# Stepwise replacements in an antibody Fv against a Sphingomonas DUF559 domain-containing protein

Target, a DUF559 domain-containing protein from Sphingomonas: MLKGNGRSYRRAKRLRREMTLPEVLLWQAVRGRDGEKWRKQHPAGPYILDFYCDAVRLCVEIDGEMHAHGTAPAADARRDAWLAAEGVATLRIPAVEVLNNLDGLVMWIGEVVAERRRDIRGG

Starting Fv, numbered sequentially along each chain: VH: EVQLQQSGPELVKPGASVKMSCKASGYIFTYGKMHWVKQKPGQGLEWIGYIDLQIGLTKYNEKFKGKATLTSDKSSSTAYMELSSLASEDSAVYYCARGGPFPYFQYWGQGTLVTVSA VL: NIMMTQSPSSLAVSAGEKVTMSCKSSQSLLETYFGINRLAWYQQKPGQSPKLLIYWASKRESGVPDRFTGSGSGTDFTLTISSVQAEDLAVYYCHQYYSGHTFGGGTKLEIK

Here is the predicted structure of the unmutated complex.
């Protein structure tokens, strides 16, 4: 199980109470699907993961609008590399697409979960 | 504006391989998948497979496993398909297509004509 | 694998006439959580790439004229062109994206 530190743990608890609309919609659509347990606002080292499935080591991040972007591309790459070193893949999803095509995003996530399950078990 | 620009036509001999490209612009390359579709002259559309442009995972129609190999290069925003052991039945137009995260194909390349001739 | 059958394989009509073409799947394309059908329609004019017309069985893509209407659910789907224009000369394909990807064989529309 991927673990956070004290600071990320406390921040994760606060963020769970203040989820944005895209976060709420995606959470409601993916939790319990595909027979896997998902976690929201999951602390991982110094980071907070939007959604995390430990069984297939997959993180799903909702990528904000360009002008409301909370991270620079270099910071995203650093975070993704840290997660990759822990065996965790990151799938970034545009926030606007959660609002416009939640069905397609749920399909996309399900496909990635299925492929990773096969790789981990068959690997 | 979203554009998918494919590499030019190929005239190849039986048994050879060909690698074609699909360069994306006007869209964030890593959002979603790049799909590939075959169309023989005067015939319908056949899905070959996709590559997930963020994760690098591929999925193939069983008919094309061993025939097609899908790769991508994020730094050039380009997806590739290699066809191996070419035969006359491989003569077709090959399209790249995508919809970002959508599973239906909102954007299509202009097609790459492959002609296999002895 | 989900099989897709289109009918008729071809038809010819006069400009201004109404056209209806059928697409049938071997199993339901209705996704029950969202209540949407995972079916699309494409238009391919001679010498051109396919162009998306309809997704979710009935939703028109941006820029597609109102004369194009998608309908149906489950296993039976219809594309209707209410008043055919000369520029509608094309082959029309349905596409299931419920499980994998399968195209129908196409319906060729000719204008008399």
């Amino acid at each position: 199980m991927l673990k956070g530190n004290g600071r990320s743990y406390r921040r994760a608890k606060r963020l769970r109470r203040e989820m944005t609309l895209p976060e709420v919609l995606l959470w409601q659509a993916v939790r319990g699907r595909d027979g896997e347990k998902w976690r929201k606002q999951h602390p991982a080292g110094p980071y907070i993961l939007d959604f995390y499935c430990d069984a297939v080591r997959l993180c799903v991040e909702i990528d904000g609008e360009m002008h409301a972007h909370g991270t620079a591309p270099a910071a995203d790459a650093r975070r993704d590399a840290w997660l990759a070193a822990e065996g965790v893949a990151t799938l970034r999803i545009p926030a606007v697409e959660v609002l416009n095509n939640l069905d397609g995003l749920v399909m996309w996530i399900g496909e990635v979960v299925a492929e990773r399950r096969r790789d981990i078990r068959g690997g | 504006e979203v554009q998918l620009q494919q590499s030019g036509p190929e005239l190849v001999k039986p048994g050879a391989s060909v690698k074609m490209s699909c360069k994306a612009s006007g869209y964030i390359f890593t959002y979603g998948k790049m799909h590939w579709v075959k169309q023989k002259p005067g015939q319908g559309l056949e899905w070959i497979g996709y590559i997930d442009l963020q994760i690098g995972l591929t999925k193939y129609n069983e008919k094309f496993k061993g025939k097609a190999t899908l790769t991508s290069d994020k730094s050039s925003s380009t997806a590739y398909m290699e066809l191996s052991s070419l035969a006359s039945e491989d003569s077709a137009v090959y399209y790249c297509a995508r919809g970002g995260p959508f599973p239906y194909f909102q954007y299509w390349g202009q097609g790459t004509l492959v002609t296999v001739s002895a | 694998n989900i099989m897709m059958t289109q009918s008729p394989s071809s038809l010819a009509v006069s400009a201004g006439e109404k056209v209806t073409m059928s697409c049938k799947s071997s199993q339901s394309l209705l996704e029950t959580y969202f209540g949407i059908n995972r079916l699309a329609w494409y238009q391919q004019k001679p010498g051109q790439s396919p162009k998306l017309l309809i997704y979710w069985a009935s939703k028109r893509e941006s820029g597609v004229p109102d004369r194009f209407t998608g309908s149906g659910s489950g296993t039976d789907f219809t594309l209707t062109i209410s008043s055919v224009q000369a520029e509608d000369l094309a082959v029309y394909y349905c596409h299931q994206y419920y499980s994998g990807h399968t195209f129908g064989g196409g319906t060729k529309l000719e204008i008399k």

All structures and outcomes described here are model predictions, and none comes from an experiment.

## Step 1: L:E31D

L:E31D, in CDR-L1, is inferior to the starting design by the score. L:Glu31 forms a salt bridge with Arg33 while lying near the like-charged Asp103 (H: and L: mark the binder's heavy and light chains, and unprefixed residues are the target's). Aspartate keeps the charge but is one methylene shorter. The variant cannot be placed reliably on the target, so whether reach is the problem is unclear. The starting design remains the incumbent.

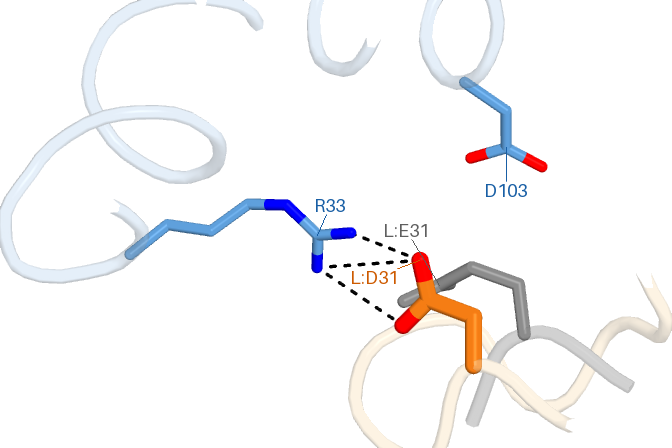
L:E31D beside Arg33 and Asp103, with the old side chain gray, the new one orange and target residues blue. Dashes in these pictures mark polar contacts in a single prediction; the text follows the consensus of the predictions, so the two can differ.

## Step 2: H:D52F/H:F102H

With H:D52F/H:F102H, the modelled interaction gets much weaker. In the incumbent, H:Asp52 of CDR-H2 rests against Trp108 and hydrogen-bonds to it, while H:Phe102 of CDR-H3 contacts Glu97 and Asn101. Phenylalanine cannot make that side-chain hydrogen bond, and histidine offers a smaller, more polar ring. No dependable complex emerges, and the two effects cannot be separated.

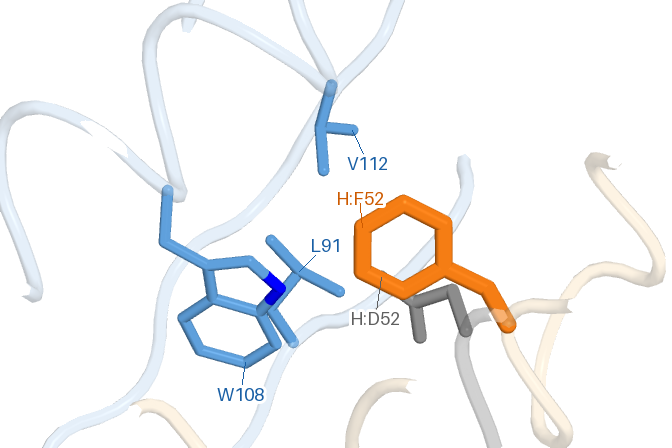
H:D52F with the target's Leu91, Trp108 and Val112.

## Step 3: L:Y33I

By the score, L:Y33I is far inferior. L:Tyr33, in CDR-L1, lies against Ala29 and hydrogen-bonds to the backbone of Gln28, both in a target helix. Isoleucine is hydrophobic but has neither the flat ring nor the hydroxyl. Losing them may remove an anchor, though the variant's binding mode is too uncertain to confirm this.

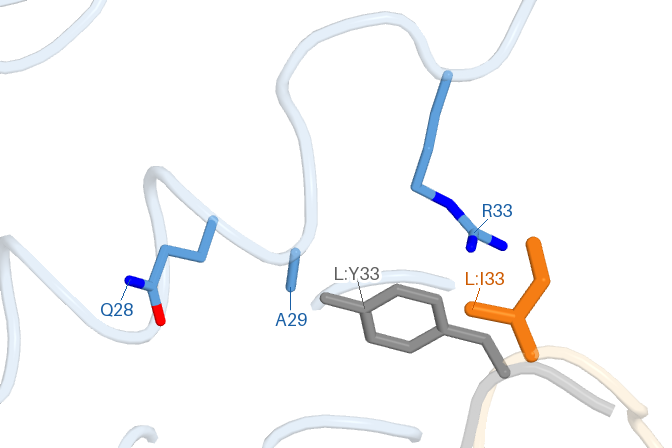
L:Y33I laid onto the incumbent's pose, near Gln28, Ala29 and Arg33.

## Step 4: L:Y33D

L:Y33D makes the modelled interaction much weaker, again without a trustworthy placement. Aspartate is polar, but it is short, ordinarily cannot donate a side-chain hydrogen bond, and offers Ala29 little surface. Together with step 3, this suggests that the site depends on tyrosine's combination of ring, reach and hydroxyl.

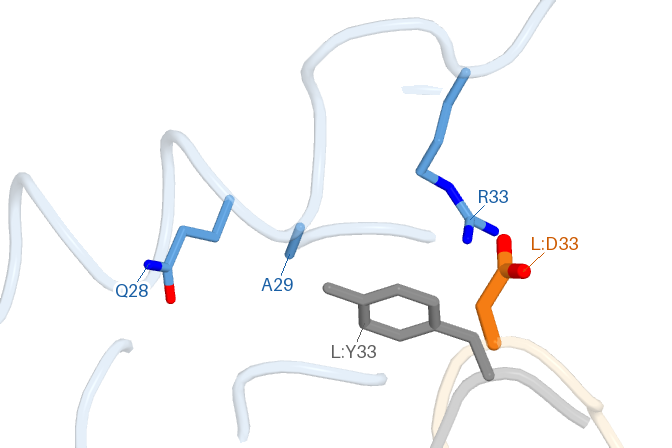
L:Y33D superimposed on the incumbent's pose, with Gln28, Ala29 and Arg33.

## Step 5: H:G32A

H:G32A, in CDR-H1, leaves the score essentially unchanged. H:Gly32 only grazes Trp108, and the alanine makes no persistent contact with the target. The added methyl group appears to be tolerated without contributing anything, so the incumbent keeps its glycine.

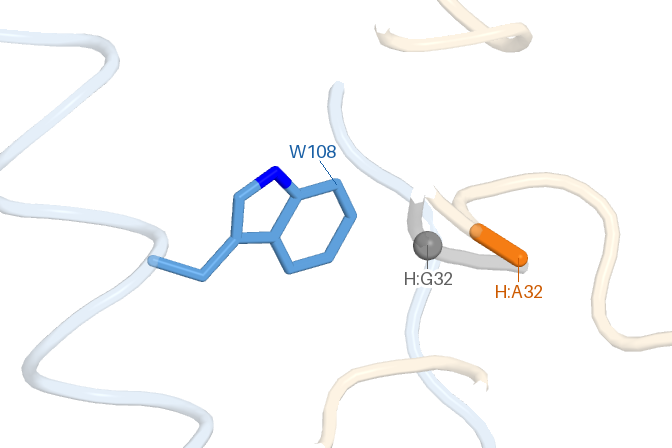
H:G32A next to the target's Trp108.

## Step 6: L:I36Y

The modelled interaction gets weaker with L:I36Y. L:Ile36, in CDR-L1, sits against Asp103. A longer, aromatic side chain might crowd that spot or disturb the loop, but the prediction settles on no clear arrangement that would show which. Isoleucine stays.

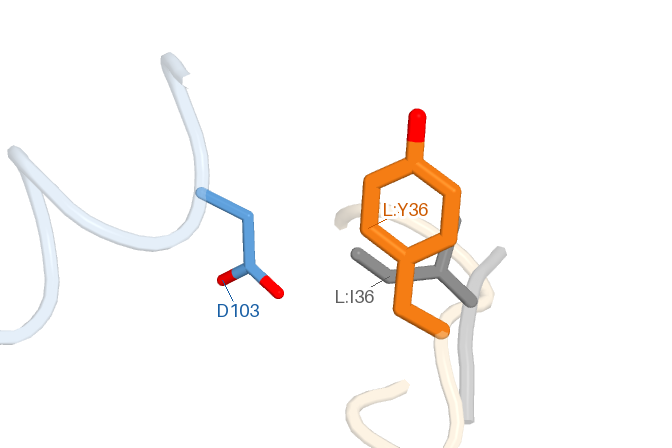
L:I36Y alongside the target's Asp103.

## Step 7: H:D52I

H:D52I comes out inferior by the score. Isoleucine could in principle pack against Trp108, but its side chain cannot accept a hydrogen bond from the indole as aspartate can. The new contacts are unresolved. Still, this single replacement suggests that the polar partnership is worth more here than extra hydrophobic surface.

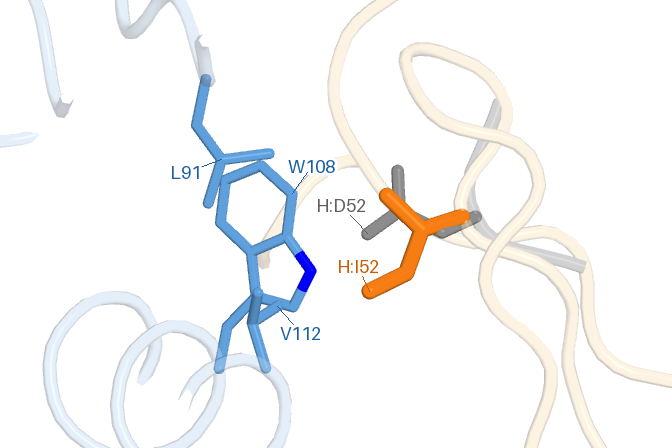
H:D52I among Leu91, Trp108 and Val112.

## Step 8: H:K33M

With H:K33M, in CDR-H1, the modelled interaction gets stronger, and the variant becomes the incumbent. H:Lys33 lies against Trp108 and forms a salt bridge with Glu111. Methionine gives up the charge but packs against both residues.

Glu111 also finds new partners in CDR-H2: H:Tyr50 contacts it and makes a hydrogen bond, and H:Lys59 supplies a salt bridge. A reasonable reading is that a flexible, nonpolar side chain suits the space beside the tryptophan, while neighbouring residues take over the job of satisfying the carboxylate.

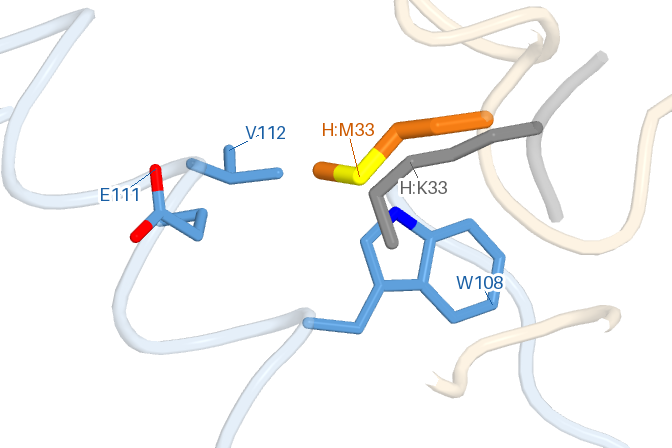
H:K33M with Trp108, Glu111 and Val112.

## Step 9: H:D52F/H:K59R

Against the new incumbent, H:D52F/H:K59R is far inferior by the score. The pair removes the H:Asp52 hydrogen bond to Trp108 and alters H:Lys59, which forms salt bridges with Glu111 and Glu115 and leans on the latter. Arginine retains the charge in a different shape. No credible pose is available to inspect. Every variant lacking H:Asp52 has lost ground, which casts suspicion on the phenylalanine, but the arginine's share is unknown.

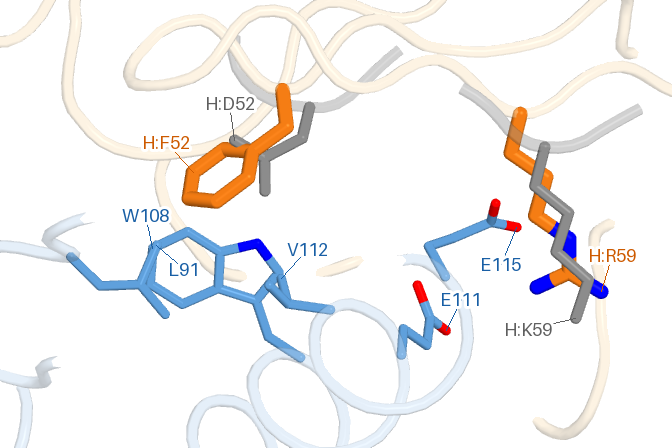
H:D52F/H:K59R with Leu91, Trp108, Glu111, Val112 and Glu115.

## Step 10: L:E31L

The modelled interaction becomes much weaker after L:E31L. Leucine removes the negative charge near Asp103, but it also forfeits the salt bridge to Arg33. Although the variant's geometry is uncertain, the outcome suggests that pairing with Arg33 matters more than relieving that repulsion.

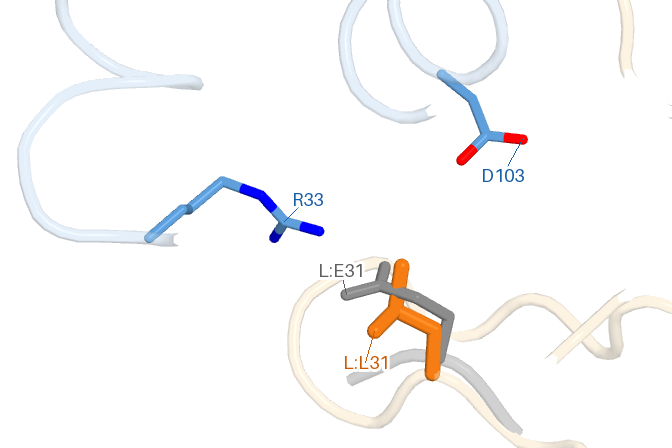
L:E31L overlaid on the incumbent's pose, beside Arg33 and Asp103.

## Step 11: H:I28P/H:Y50N

H:I28P/H:Y50N is inferior by the score, and by a wide margin. In the incumbent, H:Ile28 of CDR-H1 touches Met66, and H:Tyr50 both packs against and hydrogen-bonds to Glu111. Proline restricts the backbone, and asparagine is probably too short to stand in for tyrosine. Either could be responsible, and the complex is too poorly defined to decide.

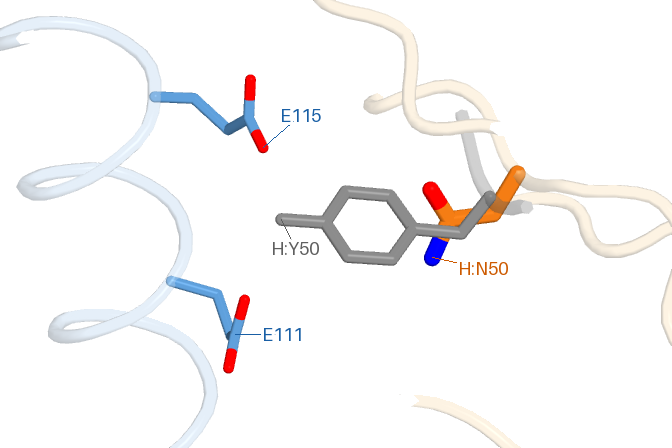
H:Y50N near the target's Glu111 and Glu115.

## Step 12: H:Y31H

H:Y31H, in CDR-H1, gives a weaker modelled interaction. H:Tyr31 spreads across Pro94, Glu97, Leu105 and Trp108 and hydrogen-bonds to Glu97, whereas histidine retains only the Pro94 contact. Elsewhere, H:Gln54 stops packing against Arg92, and L:Tyr33 loses its hydrogen bond to the Gln28 backbone. The smaller ring seems unable to fill this patch and may shift how the whole Fv sits. Tyrosine is retained.

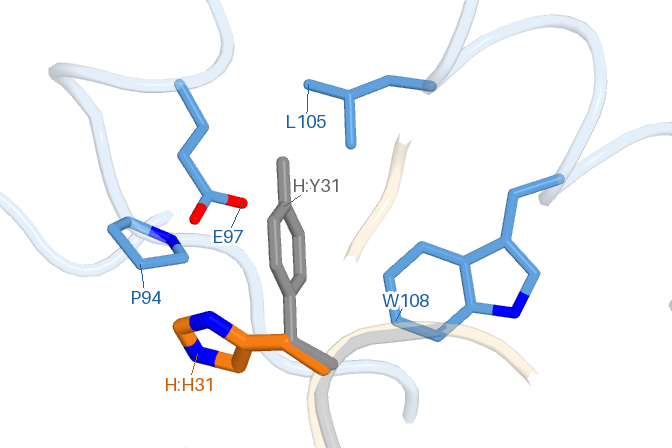
H:Y31H facing Pro94, Glu97, Leu105 and Trp108.

## Step 13: L:E31D

L:E31D, now made in a design carrying H:K33M, is superior by the score and joins the incumbent. Aspartate keeps the Arg33 salt bridge, and its charge no longer sits close to Asp103. The gain comes even though L:Phe34 loses contact with Leu102 and L:Ile36 with Asp103.

The shorter acid plausibly preserves the attraction while easing the repulsion. Yet the identical replacement is inferior in step 1, where the background differs only at H:33. Perhaps the rearranged heavy-chain contacts hold the Fv where aspartate can work.

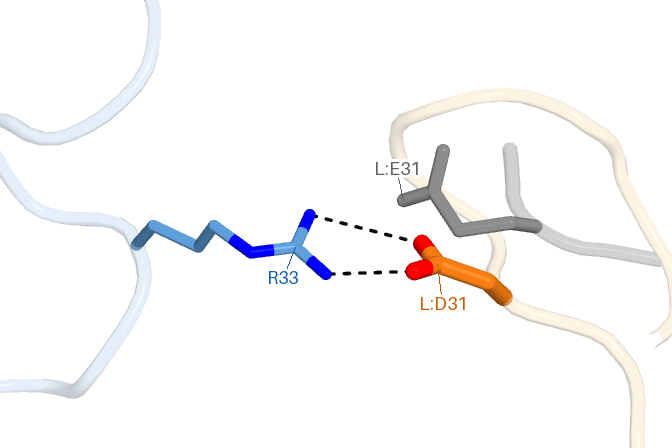
L:E31D with the target's Arg33.

## Step 14: H:P103L

With H:P103L, in CDR-H3, the modelled interaction gets weaker. H:Pro103 rests on Met107, and leucine keeps that contact while also reaching Glu111. In addition, H:Gln54 meets Trp108, and the light-chain contacts lost in step 13 return. These gains do not explain the result. One possibility is that proline's rigidity maintains a useful loop shape, and it stays in the incumbent.

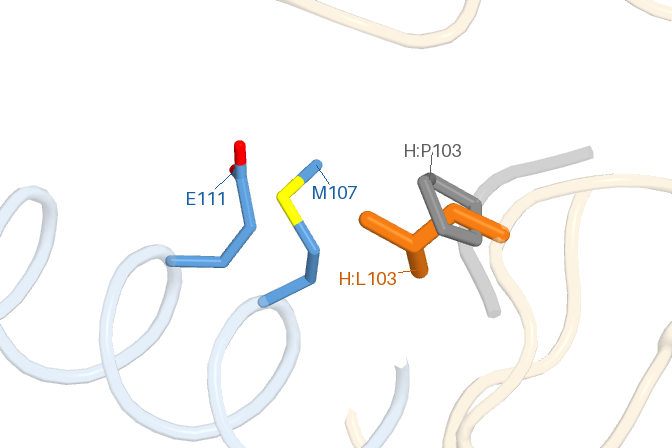
H:P103L beside Met107 and Glu111.

## Step 15: H:G100I/H:F102D

The CDR-H3 pair H:G100I/H:F102D proves superior by the score and is carried forward. H:Gly100 has no lasting target contact, and isoleucine just brushes Asn101. H:Phe102 lies against Asn101, Asp103 and Gly104, while aspartate trades that packing for a hydrogen bond to Asn101, despite bringing a like charge near Asp103. H:Gln54 gains contact with Trp108, and H:Tyr31 loses its hydrogen bond to Glu97.

The new hydrogen bond may help, and replacing glycine may stiffen the loop. Neither replacement is tested alone, so the credit belongs to the pair.

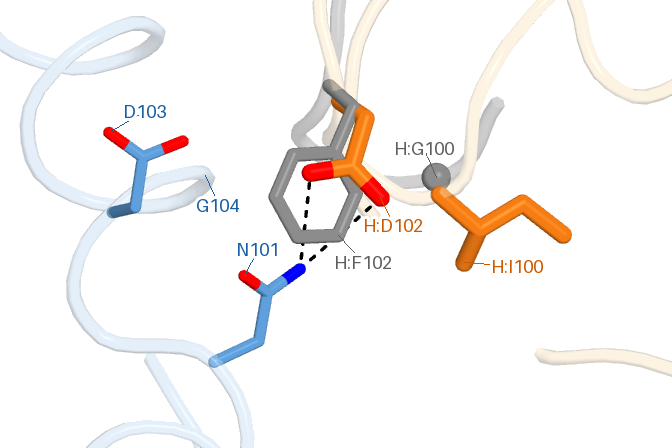
H:G100I/H:F102D with Asn101, Asp103 and Gly104.

## The resulting design

The best design carries H:K33M/H:G100I/H:F102D/L:E31D. It is far superior to the start by the score, and its interface is predicted with confidence.

Its sequence is: VH: EVQLQQSGPELVKPGASVKMSCKASGYIFTYGMMHWVKQKPGQGLEWIGYIDLQIGLTKYNEKFKGKATLTSDKSSSTAYMELSSLASEDSAVYYCARGIPDPYFQYWGQGTLVTVSA VL: NIMMTQSPSSLAVSAGEKVTMSCKSSQSLLDTYFGINRLAWYQQKPGQSPKLLIYWASKRESGVPDRFTGSGSGTDFTLTISSVQAEDLAVYYCHQYYSGHTFGGGTKLEIK

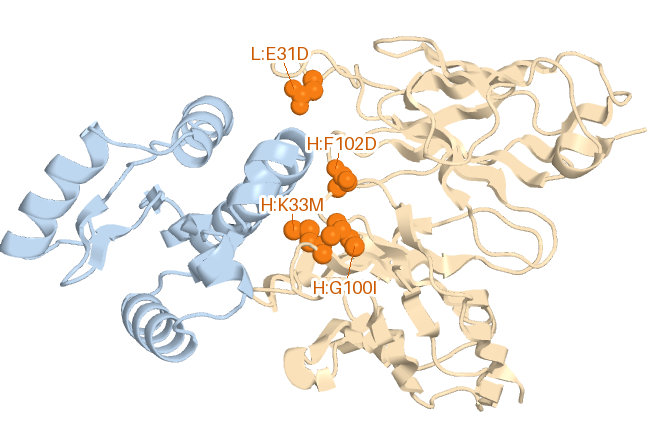
The whole final complex, with the target pale blue, the binder pale orange and side chains that differ from the start as orange spheres.

## What this target wants from a binder

The predictions favor a heavy chain that covers the helix bearing Trp108 and Glu111. Around Trp108, they prefer a broad tyrosine ring at H:31, a nonpolar methionine at H:33 and a hydrogen-bonding aspartate at H:52. H:Tyr50 and H:Lys59 provide polar partners for Glu111, though neither is varied alone. In CDR-H3, proline is preferred at H:103 against Met107, and H:Ile100 and H:Asp102 are favored together near Asn101.

On the light chain, the predictions favor tyrosine at L:33 against Gln28 and Ala29, and an acid at L:31 to pair with Arg33. Aspartate is the preferred acid once H:Met33 is present.

The replacements to avoid, by these predictions, are hydrophobic residues at H:52 or L:31, smaller substitutes for H:Tyr31 or L:Tyr33, and added bulk such as tyrosine at L:36 or leucine at H:103. More contacts do not guarantee a stronger modelled interaction, and a rejected replacement can deserve another try after the interface changes elsewhere.